# Mutating a minibinder against an Allacma fusca CARD protein

The target was a CARD domain-containing protein from Allacma fusca.

Target sequence: MHVSGINNTGTINAHNFNSTVITGNHNNQNPQEPNQPGASSINPTEIRTLREKVTNKLRRLKLAGASNPHEEFCRPKITAFCSETTNPDILADKLYEAGTLSKQDVNRVKSNSVRYDKNDALYDLVVSKRALFNLLEALKTSGNENILKLIEELADS

Starting binder: SPKEYDKDGNIIKVLKKDGLEVSIIKSKDGKFKIQFNGNNSYIELDGKKLIVYYKASNTKEEFKITKSDPDVLIKALDLFIKQIDKEIQ

Co-folded model of the target and the binder:
Amino acid sequence: MHVSGINNTGTINAHNFNSTVITGNHNNQNPQEPNQPGASSINPTEIRTLREKVTNKLRRLKLAGASNPHEEFCRPKITAFCSETTNPDILADKLYEAGTLSKQDVNRVKSNSVRYDKNDALYDLVVSKRALFNLLEALKTSGNENILKLIEELADS
Amino acid sequence: SPKEYDKDGNIIKVLKKDGLEVSIIKSKDGKFKIQFNGNNSYIELDGKKLIVYYKASNTKEEFKITKSDPDVLIKALDLFIKQIDKEIQ
């Protein structure tokens, strides 16, 4: 064992504190088919509030030293996410449409035969790509309100 | 609740900012810190550098700033939060 320096100084490319947050709108909406089954589950205001809660929790996790706040966020309920999330193939497709997942990523999810294993692959991709916010929109439109409640519980913890 | 003072300095301001509770502390050596309540991390202004200490991992990060006086600590907190948001988005 050798003794090395006490500090590993992390380097962040922060040449400019004046860098503006990306404020551009992503208006890449596919026209949806006119098929409109029954009432939608969650109000847009509720999703906006949930996004704020998740943002605040991720900030706290980062400040506590998490190298990947998305992974630390999901860890306490990851088994529940894997066992209770429905429609993982649809969720992967929605994340592909959002530009979050590659085609290979989607194939990784779909190639599993058991829903739990599909979900395990899906959540591994979400945390590794730091895609929790894109997942919220996909969960809303796939009928996974129970998962949104679990996410809210995590954000409130 | 009871007021507690860190042995390293006096809390001169407590505020809530963007879901965080922060204390601004003037240390005994005259330096200013921003400490996050309930966290093991703090921010220190050192000349033209903003230093973030992550005590749980025993690491630090440094950022250059254009102003070096203590009156800019609140603005430095805003810039640091923007940097965190880049990492969590």

All structures and changes in binding described here were computed, not measured.

## T66V and K75Q

Upon mutation to T66V and K75Q, the binder was predicted to form the complex about as readily. Neither its loop position 66 nor its helix position 75 made steady target contact, before or after. The pose shifted, but the starting design was kept.

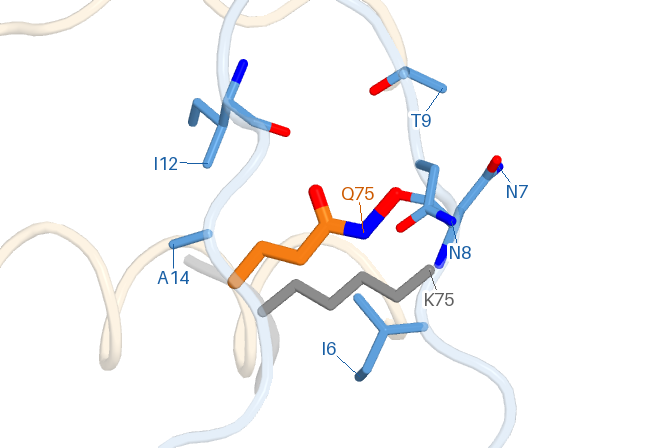
K75Q, with the old side chain gray, the new one orange, and target residues including I6, N7 and I12 blue. In every panel, a dashed line is a polar contact in that particular model; the text counts only contacts that most of the models share.

## A56S and F63Y

Introducing A56S and F63Y left predicted binding steady, though in a different pose. Binder loop residue 56 went from grazing target A64 to grazing G65, and strand residue 63 had no lasting contact with either ring. Neither added hydroxyl found a target partner, and the starting design remained.

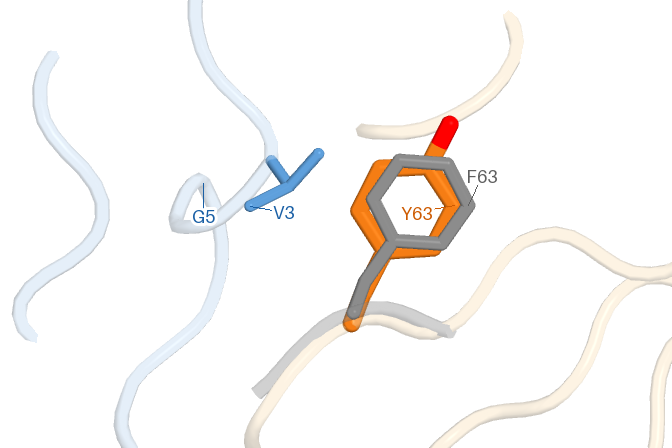
F63Y with target V3 and G5.

## Y54H, K60L and E87Q

With Y54H, K60L and E87Q installed, the binder was predicted to be superior, and it became the best design so far. In a new pose, binder strand residue 54 gave up its packing on target K62 and L63, while strand residue 60 still lacked steady contact.

On the binder's helix, E87 had formed a salt bridge with target K62. The neutral Q87 instead hydrogen-bonded to that lysine and packed against it, adding a backbone hydrogen bond to target R130. These contacts may have helped, but no mutation could be credited alone.

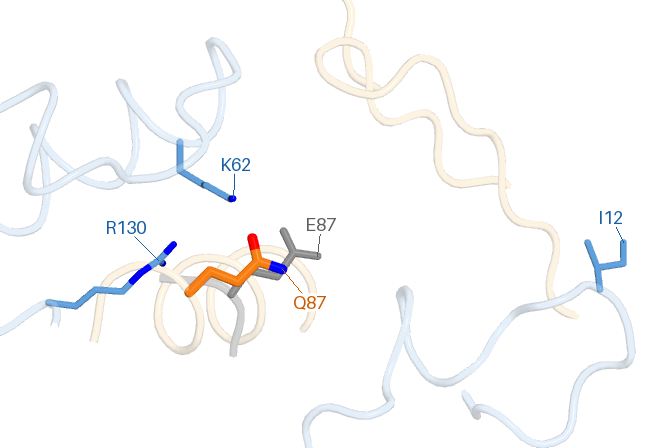
E87Q with target I12, K62 and R130.

## L60K, K75Q and Q87E

Calculations indicated that L60K, K75Q and Q87E disfavored complex formation, and they were dropped. Binder E87 restored the salt bridge to target K62 while retaining the packing and the bond to R130. Binder Q75 brushed the target's N-terminal region, F63 gained packing on target I6, and K60 made no steady contact. These added contacts did not explain the decline.

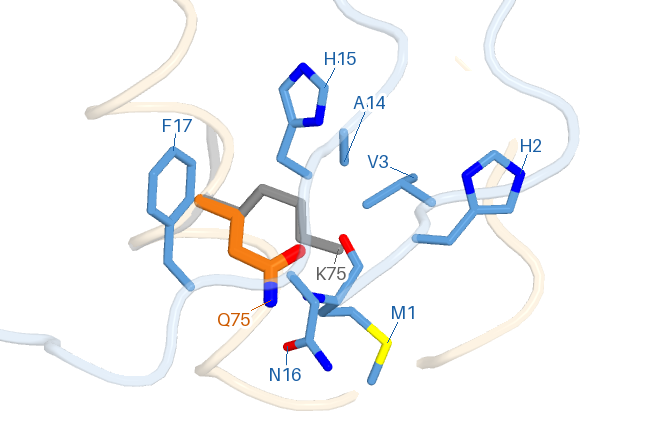
K75Q with target M1, H2, V3, N16 and F17.

## L50Y and E61G

With L50Y and E61G, predicted engagement faded sharply and no reliable pose emerged, so both were discarded. Binder L50 had packed on target I6, whereas E61 had no steady contact. Both lay in strands, where a bulky tyrosine might disrupt packing and a flexible glycine might weaken the sheet.

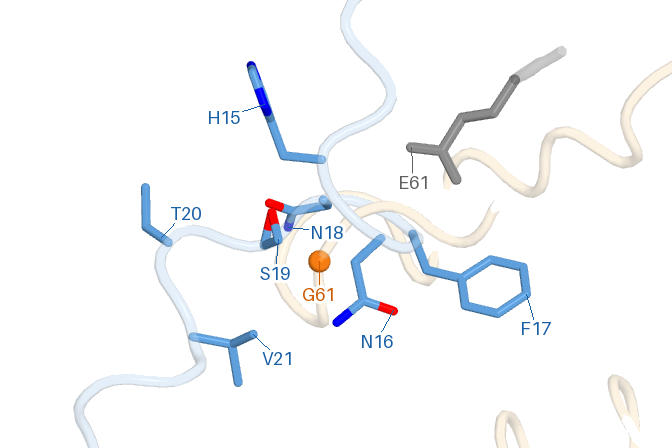
E61G with target residues H15 through V21.

## L20I and A76Q

Upon mutation to L20I and A76Q, the complex was predicted to form far less readily, with no dependable pose. Binder strand residue L20 had packed against target R59 and R60, and helix residue A76 had lightly touched I6 and F17. Isoleucine branches nearer the backbone and may have fitted the arginines poorly, or glutamine may have crowded alanine's space. Neither was kept.

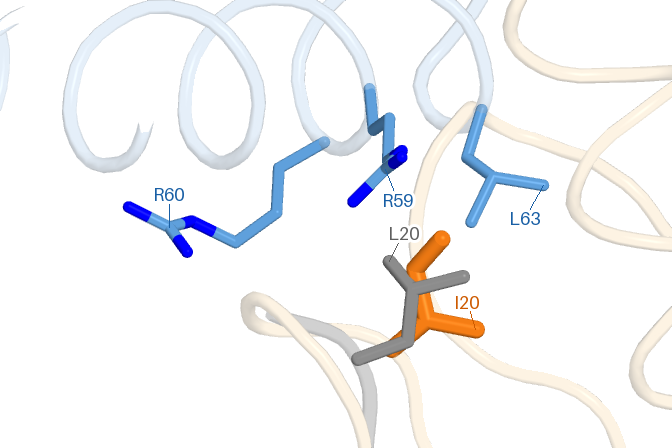
L20I with target R59, R60 and L63.

## K75Q and L77Y

Introducing K75Q and L77Y gave tighter predicted binding, and both entered the best design so far. Binder Q75 now packed on target F17, where lysine had made no steady contact. Position 77, on the same helix, stayed off the interface, and binder D18 lost its packing on target R59. Since K75Q had accompanied neutral and unfavorable results, any benefit probably depended on the pose or on Y77.

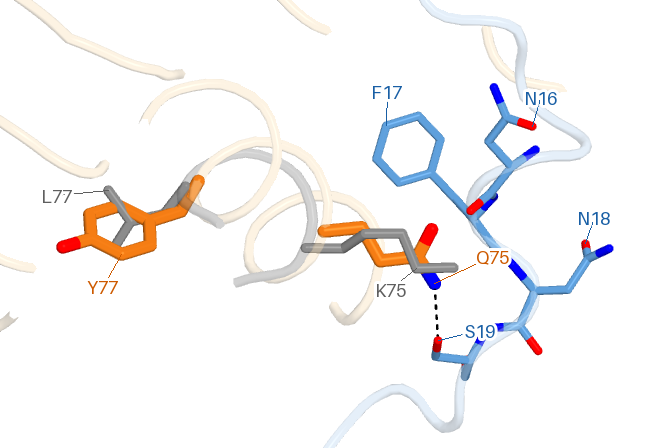
K75Q and L77Y with target N16, F17, N18 and S19.

## N39M and I88Y

With N39M and I88Y installed, the binder was predicted to be far inferior and had no trustworthy pose. Both were rejected. Binder loop residue N39 had packed on target L63 and hydrogen-bonded to its backbone, a bond methionine's side chain is ill suited to make. Helix residue I88 had nestled against target L58, K62 and P69, with a backbone hydrogen bond to H70. Tyrosine may have been too large there.

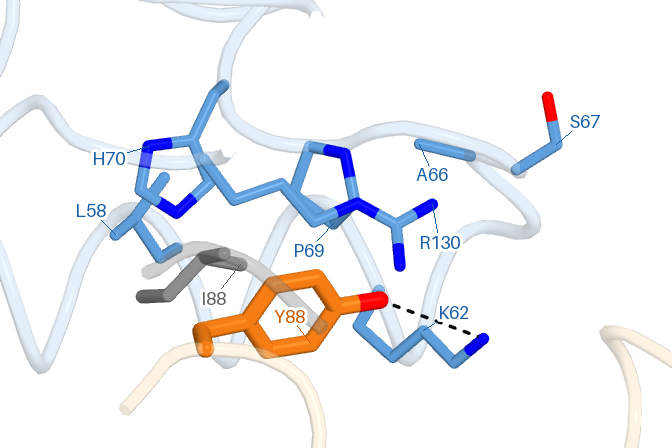
I88Y with target L58, K62, P69 and H70.

## D69L, Q75K and I84V

Calculations indicated that D69L, Q75K and I84V strongly disfavored the complex, leaving its pose unresolved, and none was retained. Binder helix residue I84 had packed on target R59 and K62, whose long carbon stems offer nonpolar surface that the shorter valine might cover less well. However, Q75K also replaced the residue resting on target F17, and D69L removed a charge from a binder loop with no steady contact.

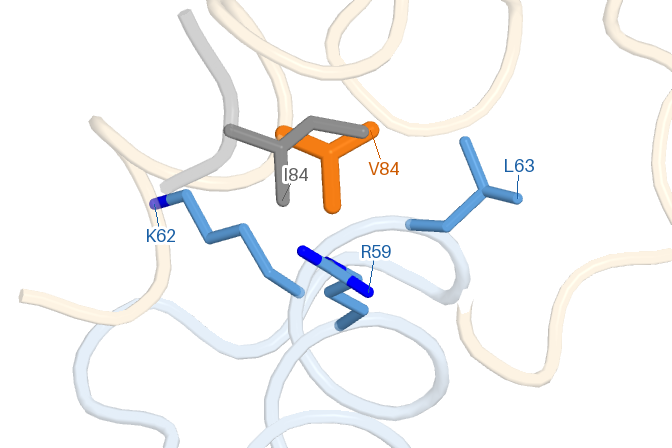
I84V with target R59, K62 and L63.

## F36I and T66V

With F36I and T66V, predicted engagement intensified, and this variant became the best design so far. Binder strand residue F36 had packed on target L63, which the smaller isoleucine only skimmed. As the pose shifted, binder N39 lost its hold on L63, but N37 packed on target R60 and L63, and L20 on R59.

Binder V66 made no steady contact and had appeared in a neutral variant. Trimming residue 36 may therefore have let its neighbors settle differently, although that mutation was never tested alone.

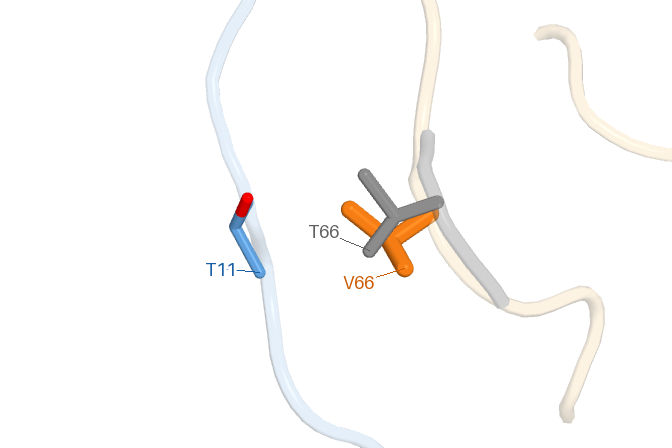
T66V with target T11.

## K13H, Q75L and L79Y

Upon mutation to K13H, Q75L and L79Y, the complex was predicted to form less readily, so none was adopted. Binder strand residue 13 stayed off the interface. Helix positions 75 and 79, both then without steady contact, gained packing: L75 on target V21 and I22, and Y79 on F17 and I22. Meanwhile binder N37 left target R60, and N40 left L63. The new hydrophobic contacts apparently did not compensate.

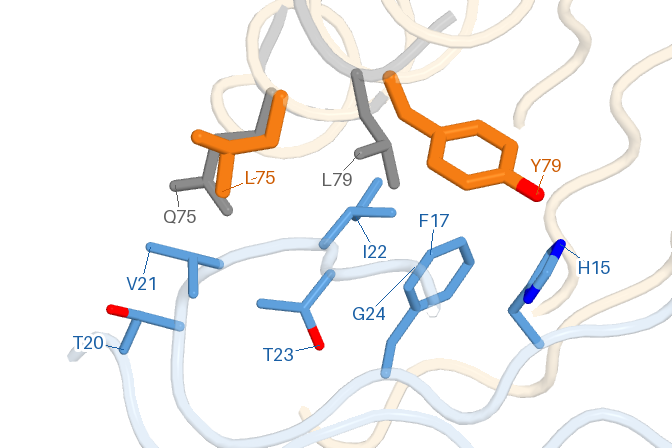
Q75L and L79Y with target F17, V21 and I22.

## L60K and F63Y

Introducing L60K and F63Y gave much looser predicted binding and no credible pose, and both were set aside. Neither binder strand residue had steadily touched the target, so contacts offered no explanation. F63Y had been tolerated in an earlier background, while both variants carrying L60K declined, suggesting an indirect role for that leucine.

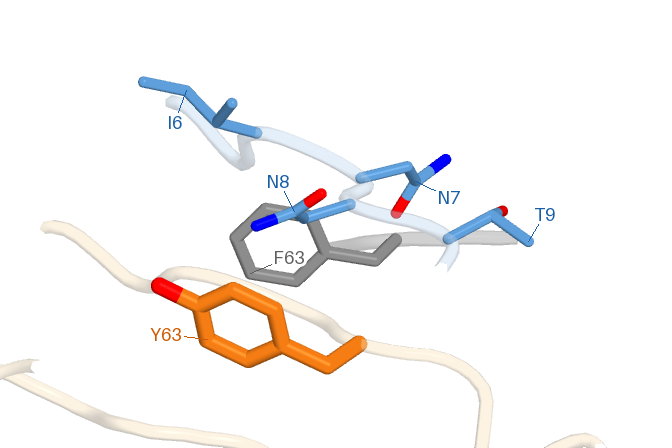
F63Y with target I6, N7, N8 and T9.

## G19A and A56P

With G19A and A56P installed in its loops, the binder was predicted to be inferior, and neither was kept. Binder A19 preserved glycine's backbone hydrogen bond to target R60 and added packing on N56. Binder P56 packed on target A64, where alanine had only brushed L63 and G65. Binder I36, N39 and H54 gained contacts with target L63, but N37 and N40 lost theirs, and N37 also left R60. Stiffer loops may have favored a poorer fit.

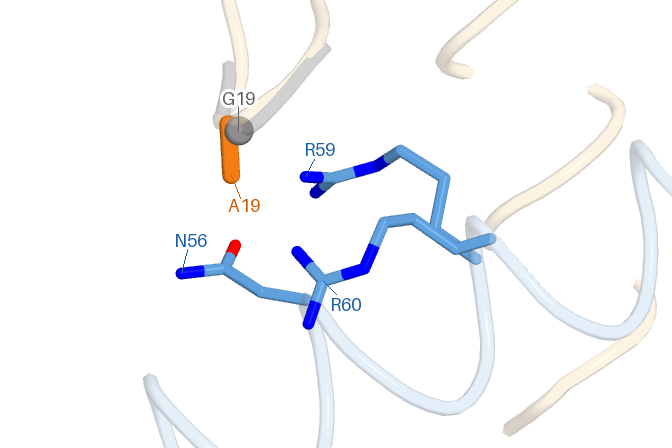
G19A with target N56, R59 and R60.

## S41D and I65T

Calculations indicated that S41D and I65T were roughly neutral toward complex formation, so the best design so far stood. Binder strand residue 41 grazed target L63 as either serine or aspartate, and loop residue 65 made no steady contact. Gains by binder I36, N39 and I88 seemed to balance losses by L20 and N37.

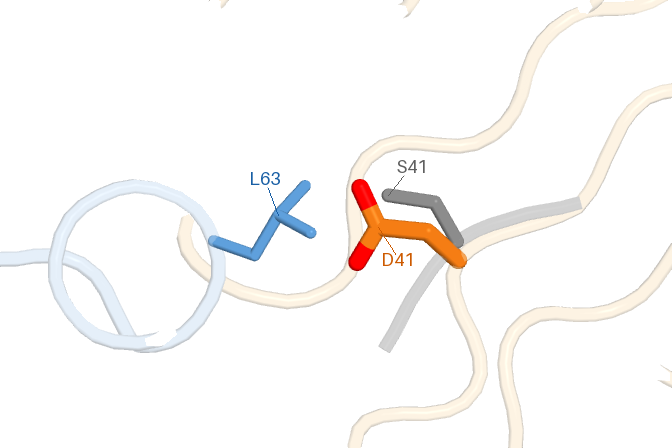
S41D with target L63.

## A76G and L79I

With A76G and L79I, predicted engagement remained steady, and neither was carried forward. Both binder helix positions had lacked steady contact, and only I79 came to brush the target, at I12. Binder L20 and N37 lost packing on the target's arginines, perhaps offset by new contacts from G19, N39 and Y53.

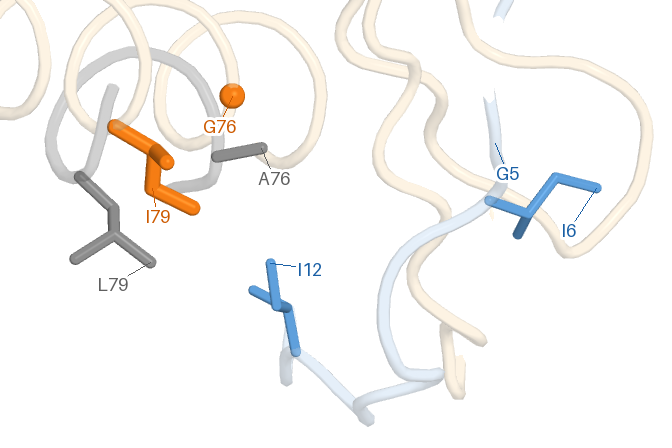
A76G and L79I with target G5, I6 and I12.

## What the target wants from a binder

The best design overall carried F36I, Y54H, K60L, T66V, K75Q, L77Y and E87Q. It was predicted to bind far better than the starting design, with a confidently modelled interface.

Final binder: SPKEYDKDGNIIKVLKKDGLEVSIIKSKDGKFKIQINGNNSYIELDGKKLIVYHKASNTLEEFKIVKSDPDVLIQAYDLFIKQIDKQIQ

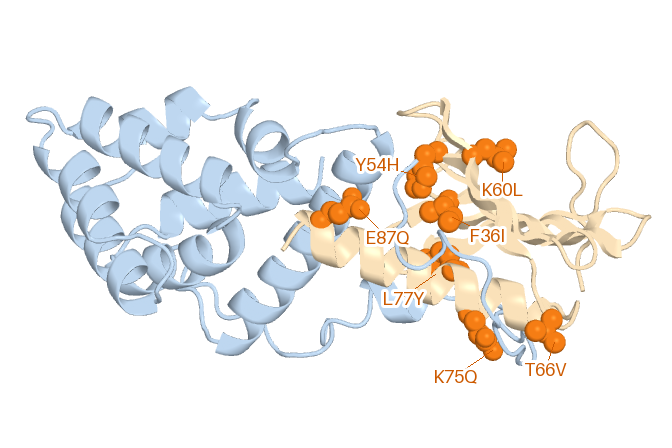
The final complex, with the target pale blue, the binder pale orange and the mutated side chains as orange spheres.

The predictions favored covering the target's helical stretch from L58 to L63. Target L63 was the hydrophobic center, enclosed by binder L20, F80 and I84 and the loop asparagines N37 and N40. Aliphatic side chains suited the flanks: binder L20 lay on target R59 and R60, I84 on R59 and K62, and I88 on L58 and K62.

Polar contacts completed the site. The acidic binder D85 paired with target R59, whereas a neutral Q87 sufficed beside K62. The backbones of binder D18, G19, Q87 and I88 hydrogen-bonded to target R59, R60, R130 and H70, respectively.

Although mutations were always tested in groups, the predictions favored keeping binder G19 and L60 and avoiding changes of size or branching at L20, I84 and I88. They gave no support to adding hydrophobic contacts with the target's N-terminal region at the expense of those around R60 and L63.